Mutating a minibinder against an M48 family metallopeptidase

The target is an M48 family metallopeptidase from Pseudomonadota, possibly a single domain of it.

Target sequence: MTLPHARKSGSLPPRGALAGLGLPGTGKVPQLTLRLEAAAPDGDAPWRAGGSVVFLGASLRLVLDTACRTPERIGEELHLPLPPAATPRQIRDAAESWLRDEASRSFTAIVTQKSALAGRRSPDIALVFGKRSDWVQRDGDKLRCHWRLIEQLPTVIEQVLGRALAAMQPAPVCDDLFAVA

Starting binder sequence: GPWDDMKEALLEYARNNADEEEIRALIAFLALLIERYEGSYDESYYEILKETKEELEKILAEAEQ

Co-folded model of the target and the binder:
């Protein structure tokens, strides 16, 4: 029952990146375990009951659950409103639709919070899905975010979005040196 | 190359904001993603995960000097 959070001597504990990792002594490592608590997730076969997706640095096990009406995360499980006979394509479509919705919500929340802290208007968020070479592109007063960013640890997501937002900040106020008011 | 902003942002975080324990956790997480994406998804994403992990390992080695 050891609390690992007070181990660092020179800085704050890295809680955001480690909180979901399942530290020694708990017997759980859900964010670092892409092991097959359900099924072997090779590249061509994750879309089945017991397969997995990665969400915010955590592995979520796919559960086909006709009792739910919409996809729902419950702990380490993603429950999809699909029958046991659902095809891999149906499972992929449902899971990725949920991931896209969560990505849009999460990126917007992070950017809105960071924009408020920086004293600027929050840019609009749009998702991109192609084989784009970057997680985030600036497009005027909009950030185009690749949906795969939602797979990363929250700390990484915040860093990537923070860098993109900082690049959008207004030009430096070059004349304020002489403005005494 | 593809996904360079991911690599740059993560490495910037690791150099400036993460301690050794967090860097080890990031390396372990990337190792698990690399296993998941081997042969299954976008090859350019798989390659950038590997490159990023290698660079984090260098940062950790420098911190241990």
């Amino acid at each position: 029952m050891t609390l690992p959070h007070a181990r660092k001597s020179g800085s704050l504990p890295p809680r955001g990146a480690l909180a979901g990792l399942g530290l020694p002594g708990t017997g759980k490592v859900p964010q670092l375990t892409l092991r097959l608590e359900a099924a072997a997730p090779d590249g061509d076969a994750p879309w089945r009951a017991g397969g997995s997706v990665v969400f915010l640095g955590a592995s979520l096990r796919l559960v086909l659950d006709t009792a739910c009406r919409t996809p729902e995360r419950i702990g380490e499980e993603l429950h999809l409103p699909l029958p046991p006979a659902a095809t891999p394509r149906q499972i992929r479509d449902a899971a990725e639709s949920w991931l896209r919705d969560e990505a849009s919500r999460s990126f917007t929340a992070i950017v809105t919070q960071k924009s408020a802290l920086a004293g600027r208007r929050s840019p609009d968020i749009a998702l991109v899905f192609g084989k784009r070479s970057d997680w985030v592109q600036r497009d005027g007063d909009k950030l185009r975010c690749h949906w795969r960013l939602i797979e990363q640890l929250p700390t990484v997501i915040e860093q990537v979005l923070g860098r993109a937002l900082a690049a959008m900040q207004p030009a430096p106020v070059c004349d304020d040196l002489f403005a005494v008011a | 190359g593809p996904w360079d902003d991911m690599k740059e942002a993560l490495l910037e975080y690791a150099r400036n904001n993460a301690d050794e324990e967090e860097i080890r956790a990031l390396i372990a997480f990337l190792a698990l993603l690399i296993e998941r994406y081997e042969g299954s998804y976008d090859e350019s994403y798989y390659e950038i995960l590997k490159e990023t992990k290698e660079e984090l390992e260098k940062i950790l080695a420098e911190a241990e000097q």

Every structure and every effect on binding described here comes from computation, not from measurement.

The first round introduces L33F in the binder's second helix, where leucine rests against V54 on a target strand. The predicted effect is negative, and the starting design remains the incumbent, the best design so far. The variant cannot be placed on the target with confidence, so its contacts are unknown. A rigid aromatic ring may be too bulky for the space beside V54.

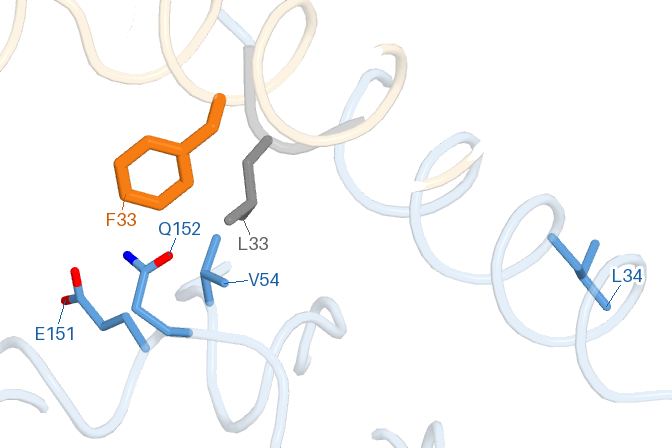
L33F near target L34, V54, E151 and Q152, with the old side chain gray, the new one orange and target residues blue. These views use one predicted model apiece and draw its polar contacts as dashes; only those that persist from model to model count as bonds in the text.

One turn earlier in that helix, F29R replaces a ring that lies against target V54, G57, Q152 and L153. This variant is predicted to bind more weakly and is set aside. No reliable pose emerges, plausibly because a charged side chain is costly to bury against a largely nonpolar patch.

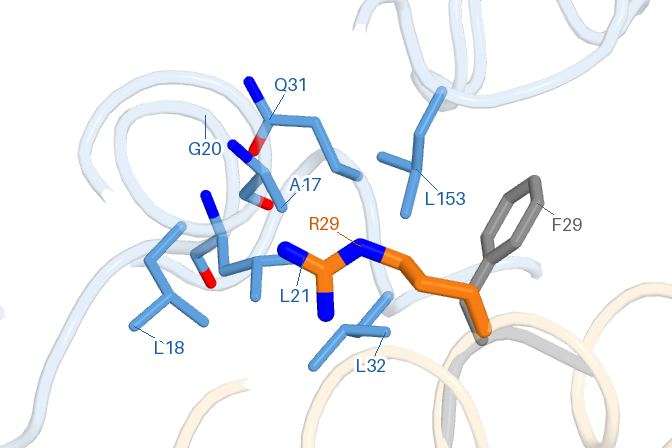
F29R overlaid on the incumbent's pose, with target residues including L21, L32 and L153.

P2H alters the loop at the binder's N-terminus, where proline only grazes target S133. The predicted effect is negative, so proline stays. The placement of the variant is uncertain, and so faint an original contact does not explain the loss.

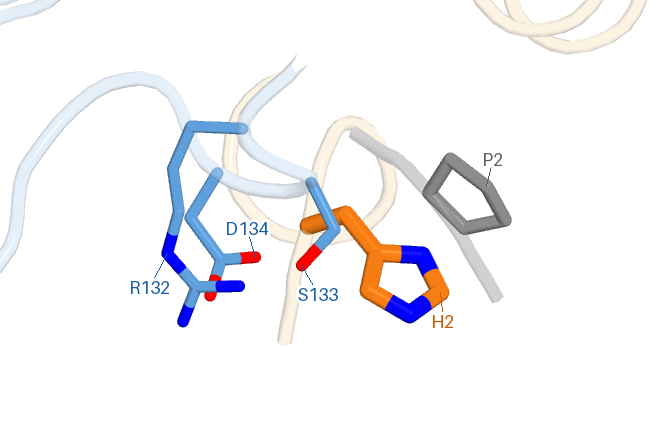
P2H overlaid on the incumbent's pose, beside target R132, S133 and D134.

In the binder's first helix, E8R reverses the charge of a glutamate that forms a salt bridge with target R163. Weaker binding is predicted, and the incumbent stands. The model finds no dependable arrangement for the complex. Losing the ion pair is a likely cause, perhaps compounded by repulsion between the arginines.

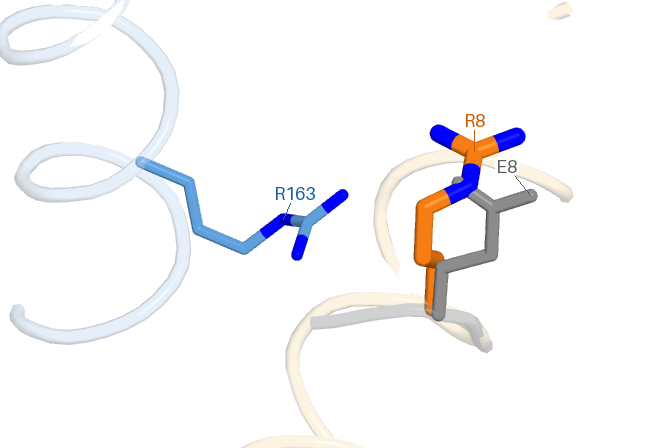
E8R overlaid on the incumbent's pose, beside target R163.

Y45D changes a tyrosine in the binder's third helix that leans on target W135 and R148 and hydrogen bonds to Q152. The predicted effect is negative, and tyrosine is retained. Although the variant has no trustworthy pose to inspect, aspartate is probably too short to supply either the ring's broad surface or the reach of its hydroxyl.

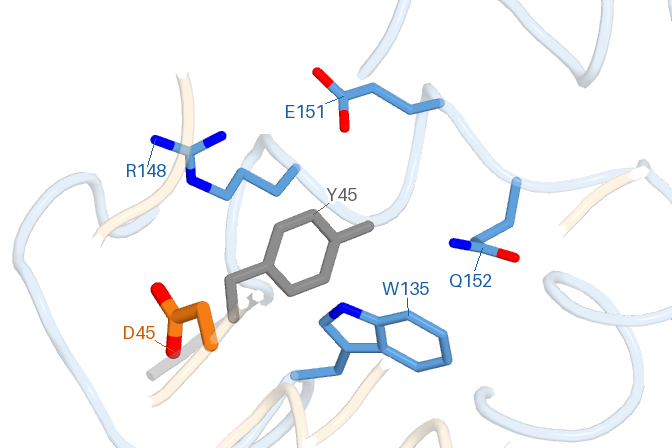
Y45D overlaid on the incumbent's pose, with target W135, R148, E151 and Q152.

The next round, Y41F, removes the hydroxyl from a binder loop residue that has no consistent contact with the target. The variant is predicted to bind more weakly and is dropped. Its position on the target is unresolved, and the contacts offer no explanation.

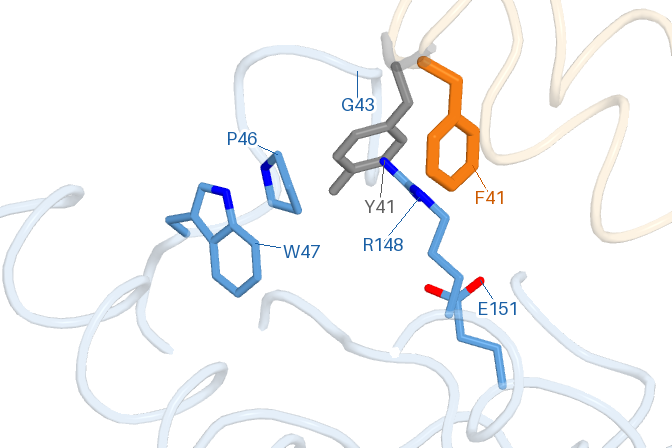
Y41F overlaid on the incumbent's pose, with target G43, P46, W47, R148 and E151.

E8I returns to the binder glutamate paired with target R163, this time with a nonpolar, branched side chain. The predicted effect is negative, and E8 is kept. Again the complex cannot be modelled with confidence. Since isoleucine and arginine both fare poorly, the loss they share, that of the salt bridge, is the simplest reading.

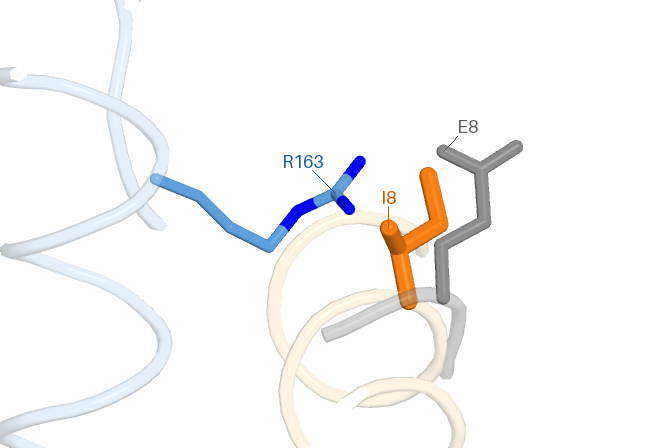
E8I overlaid on the incumbent's pose, beside target R163.

D5E lengthens an acidic side chain in the binder's first helix. The aspartate touches target D134 and W135 and hydrogen bonds to the backbone of W135 and V136, despite the like charge of D134. Binding is predicted to weaken, leaving the incumbent unchanged. No firm pose is obtained. Glutamate keeps the unfavorable charge, and its extra length may make that charge harder to accommodate.

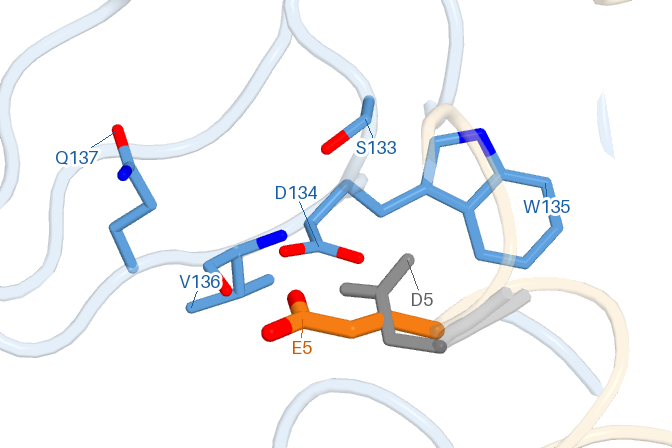
D5E overlaid on the incumbent's pose, beside target S133 to Q137.

S40V places a branched hydrophobic residue in the loop after the binder's second helix, where serine makes no lasting target contact. The predicted effect is negative, so the mutation is discarded. The variant lacks a well-defined binding mode, and there is no lost contact to account for this.

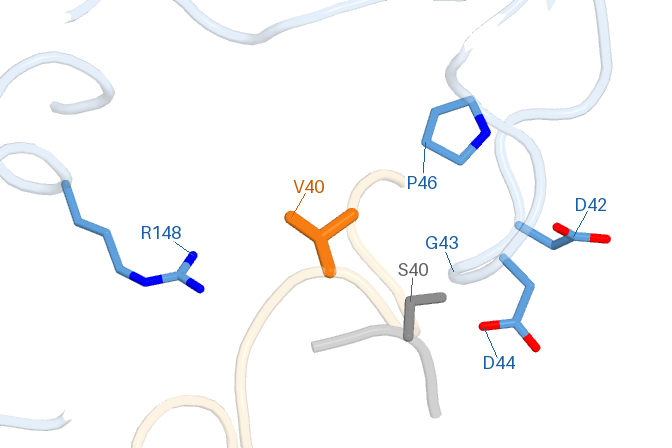
S40V overlaid on the incumbent's pose, with target D42, G43, D44, P46 and R148.

S40G instead removes the side chain of that same noncontacting serine. This variant is also predicted to bind more weakly, and S40 stays. Its placement is likewise uncertain. That both a larger and a smaller residue lose ground hints that serine helps shape the binder's loop, though the contacts cannot show it.

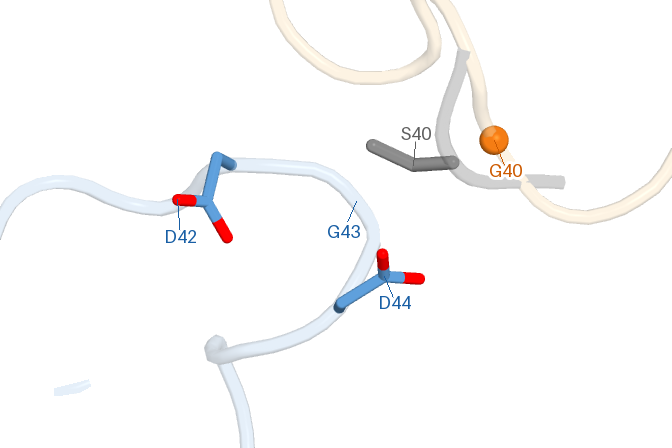
S40G overlaid on the incumbent's pose, beside target D42, G43 and D44.

Back in the binder's first helix, Y13I replaces a tyrosine lying against T155 and Q159 on a target helix. The variant is predicted to bind much more tightly and becomes the incumbent. Isoleucine keeps the contact with Q159 and meets V156 in place of T155. The pose shifts, bringing binder L10 against target W135 and binder P2 against target R132. A compact aliphatic side chain probably suits V156 better and lets the helix settle, so the benefit may extend well beyond the mutated site.

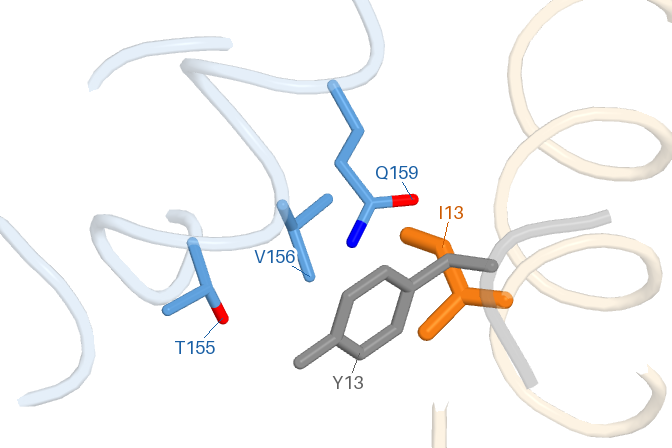
Y13I with target T155, V156 and Q159.

On this new background, A9E changes an alanine one turn away that only brushes target V160 and R163. The predicted effect is positive, and the mutation is carried forward with Y13I. Glutamate rests against V160 and forms a salt bridge with R163, suggesting that both its hydrocarbon stem and its charge are useful. The pose moves again. Binder W3 and D5 gain backbone hydrogen bonds to target R132 and S133 respectively, and D5 also comes to lie against S133. Meanwhile binder P2 leaves target R132, and binder W3 loses its packing with target S133 and W135.

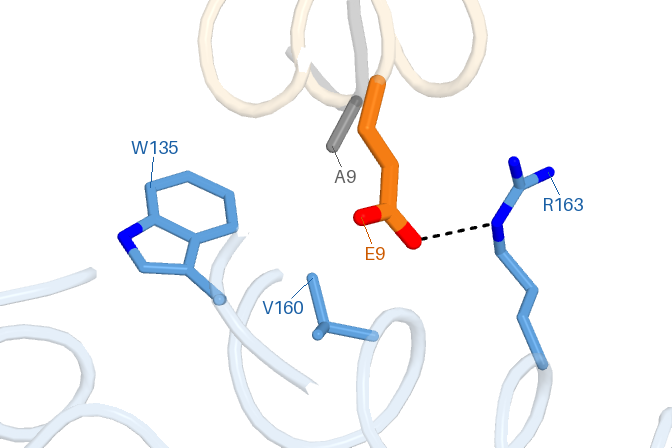
A9E with target W135, V160 and R163, the previous binder overlaid on the new pose.

E22Q neutralizes a glutamate in the binder's second helix that has no regular partner on the target. The predicted effect is neutral, and the incumbent keeps E22. Glutamine makes no persistent contact either, as expected for a position away from the interface.

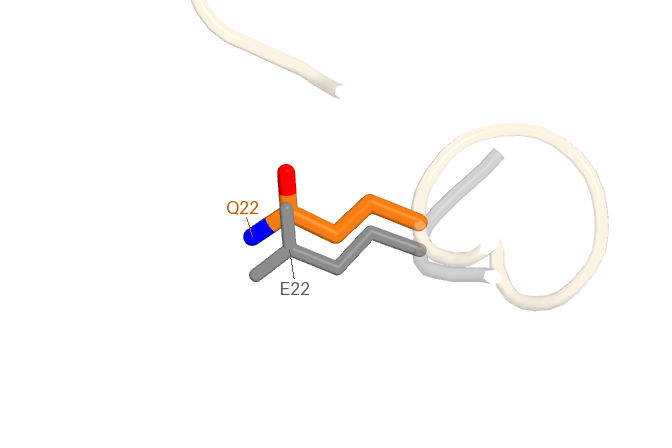
E22Q, with no target residue near enough to be drawn.

F29V shrinks the binder phenylalanine that now touches target V54, G57, E151, Q152 and L153. Tighter binding is predicted, and this variant takes over as the incumbent. Valine retains only the contacts with G57 and L153. Elsewhere, binder N17 gains a hydrogen bond to target Q159, and binder L32 moves from target V54 to A58. Taken with the arginine result, this suggests that the site prefers a small nonpolar residue, and that the ring, for all the surface it covered, may have hindered the fit of its neighbors.

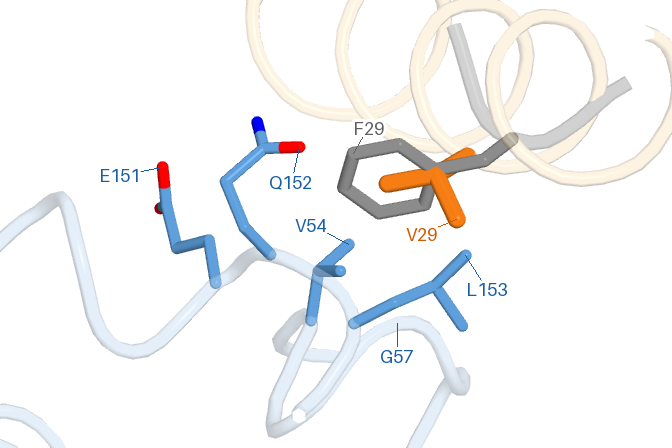
F29V with target V54, G57, E151, Q152 and L153.

L33Y puts a tyrosine in place of the binder leucine, which at this stage contacts target V54 and E151. The predicted effect is strongly negative, and leucine is retained. Tyrosine still touches both residues, reaches target E37 and hydrogen bonds to E151, but the binder adopts a different pose. As with phenylalanine, the ring seems too large for the original arrangement, and the added contacts do not compensate.

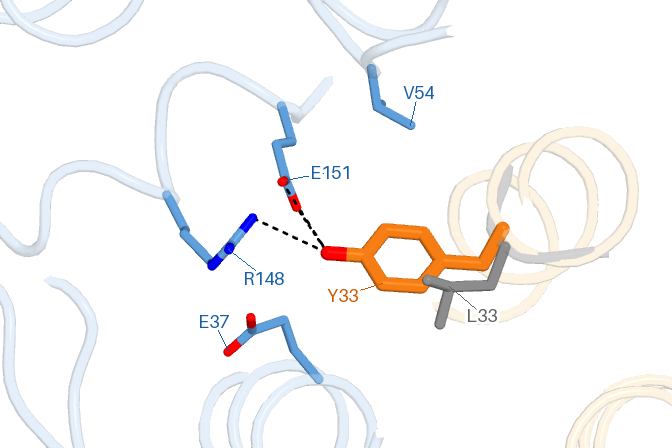
L33Y with target E37, V54, R148 and E151, the previous binder overlaid on the new pose.

In the loop after the binder's first helix, N17V replaces the asparagine that hydrogen bonds to target Q159. The variant is predicted to bind far more weakly and is not kept. It has no convincing pose. Valine's side chain cannot make that hydrogen bond, and it may also disfavor a loop conformation that asparagine adopts easily.

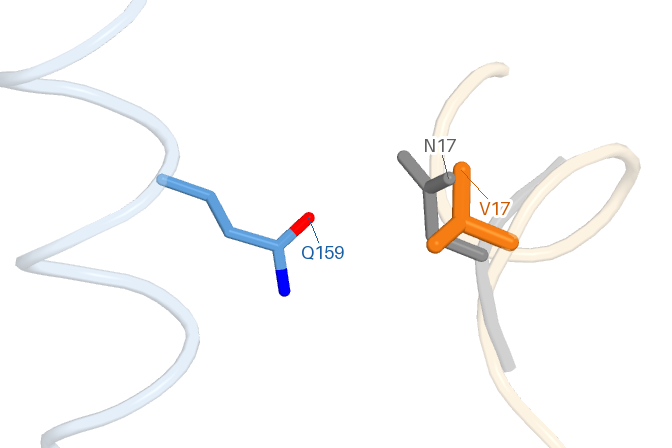
N17V overlaid on the incumbent's pose, beside target Q159.

D5Q removes the charge from the binder aspartate, which still sits against the like-charged target D134. Predicted binding is essentially unchanged, so D5 remains. Glutamine touches D134, forms a hydrogen bond with it involving the backbone, and bonds to the backbone of target W135 and V136. Binder W3 and D4 also gain contacts with D134, yet none of this yields a net benefit. Glutamine is as long as glutamate, so length alone may not explain the D5E result, although the two were tried on different backgrounds.

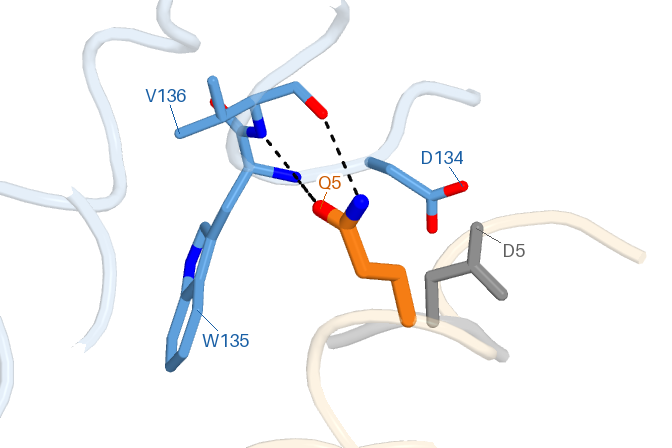
D5Q with target D134, W135 and V136.

Y41D changes the binder loop tyrosine, which in the incumbent lies against target A40 and P41. The predicted effect is negligible, and the incumbent is kept. Aspartate touches target G43 instead, while binder L32 picks up target S59. The ring appears dispensable in this pose, which leaves the earlier loss with phenylalanine unexplained.

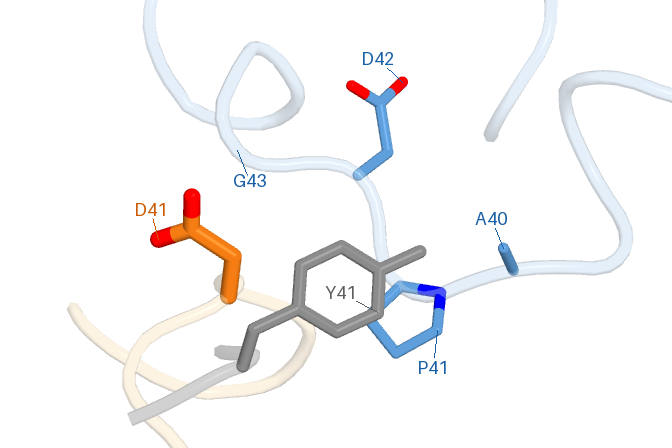
Y41D with target A40, P41, D42 and G43.

The best design overall therefore carries A9E, Y13I and F29V. It is predicted to bind much more tightly than the starting design, and its interface is modelled with confidence.

Final binder sequence: GPWDDMKEELLEIARNNADEEEIRALIAVLALLIERYEGSYDESYYEILKETKEELEKILAEAEQ

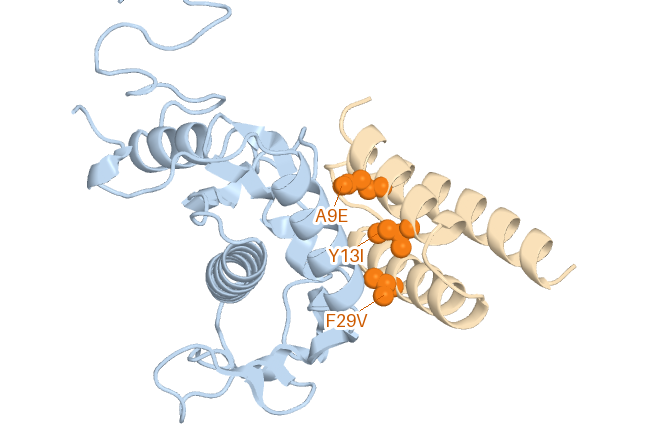
The final complex, with the target pale blue, the binder pale orange and the side chains that differ from the start as orange spheres.

Against this target, the predictions favor modestly sized nonpolar side chains at the center of the interface. Binder I13 and L10 cover target V156, with L10 and M6 also meeting target W135. On the second helix, binder V29 fits against target G57 and L153, and binder L33 against target V54. Aromatic rings at binder positions 13, 29 and 33 all fare worse than these aliphatic residues, and arginine at 29 is also disfavored.

Around this center, the predictions favor specific polar partners. Target R163 is best met by acidic residues, supplied in the final design by binder E9 and E12, while replacing E8 was costly in the starting pose. Target Q159 pairs with binder N17, where valine should be avoided. Binder Y45, which lies against target R148 and hydrogen bonds to E151, is favored over aspartate. Binder W3, Y37 and D42 also engage R148, but were not varied. At the margins, binder P2 and S40 are best left alone and glutamate at 5 avoided, whereas glutamine at 5 or 22 and aspartate at 41 are tolerated without predicted gain.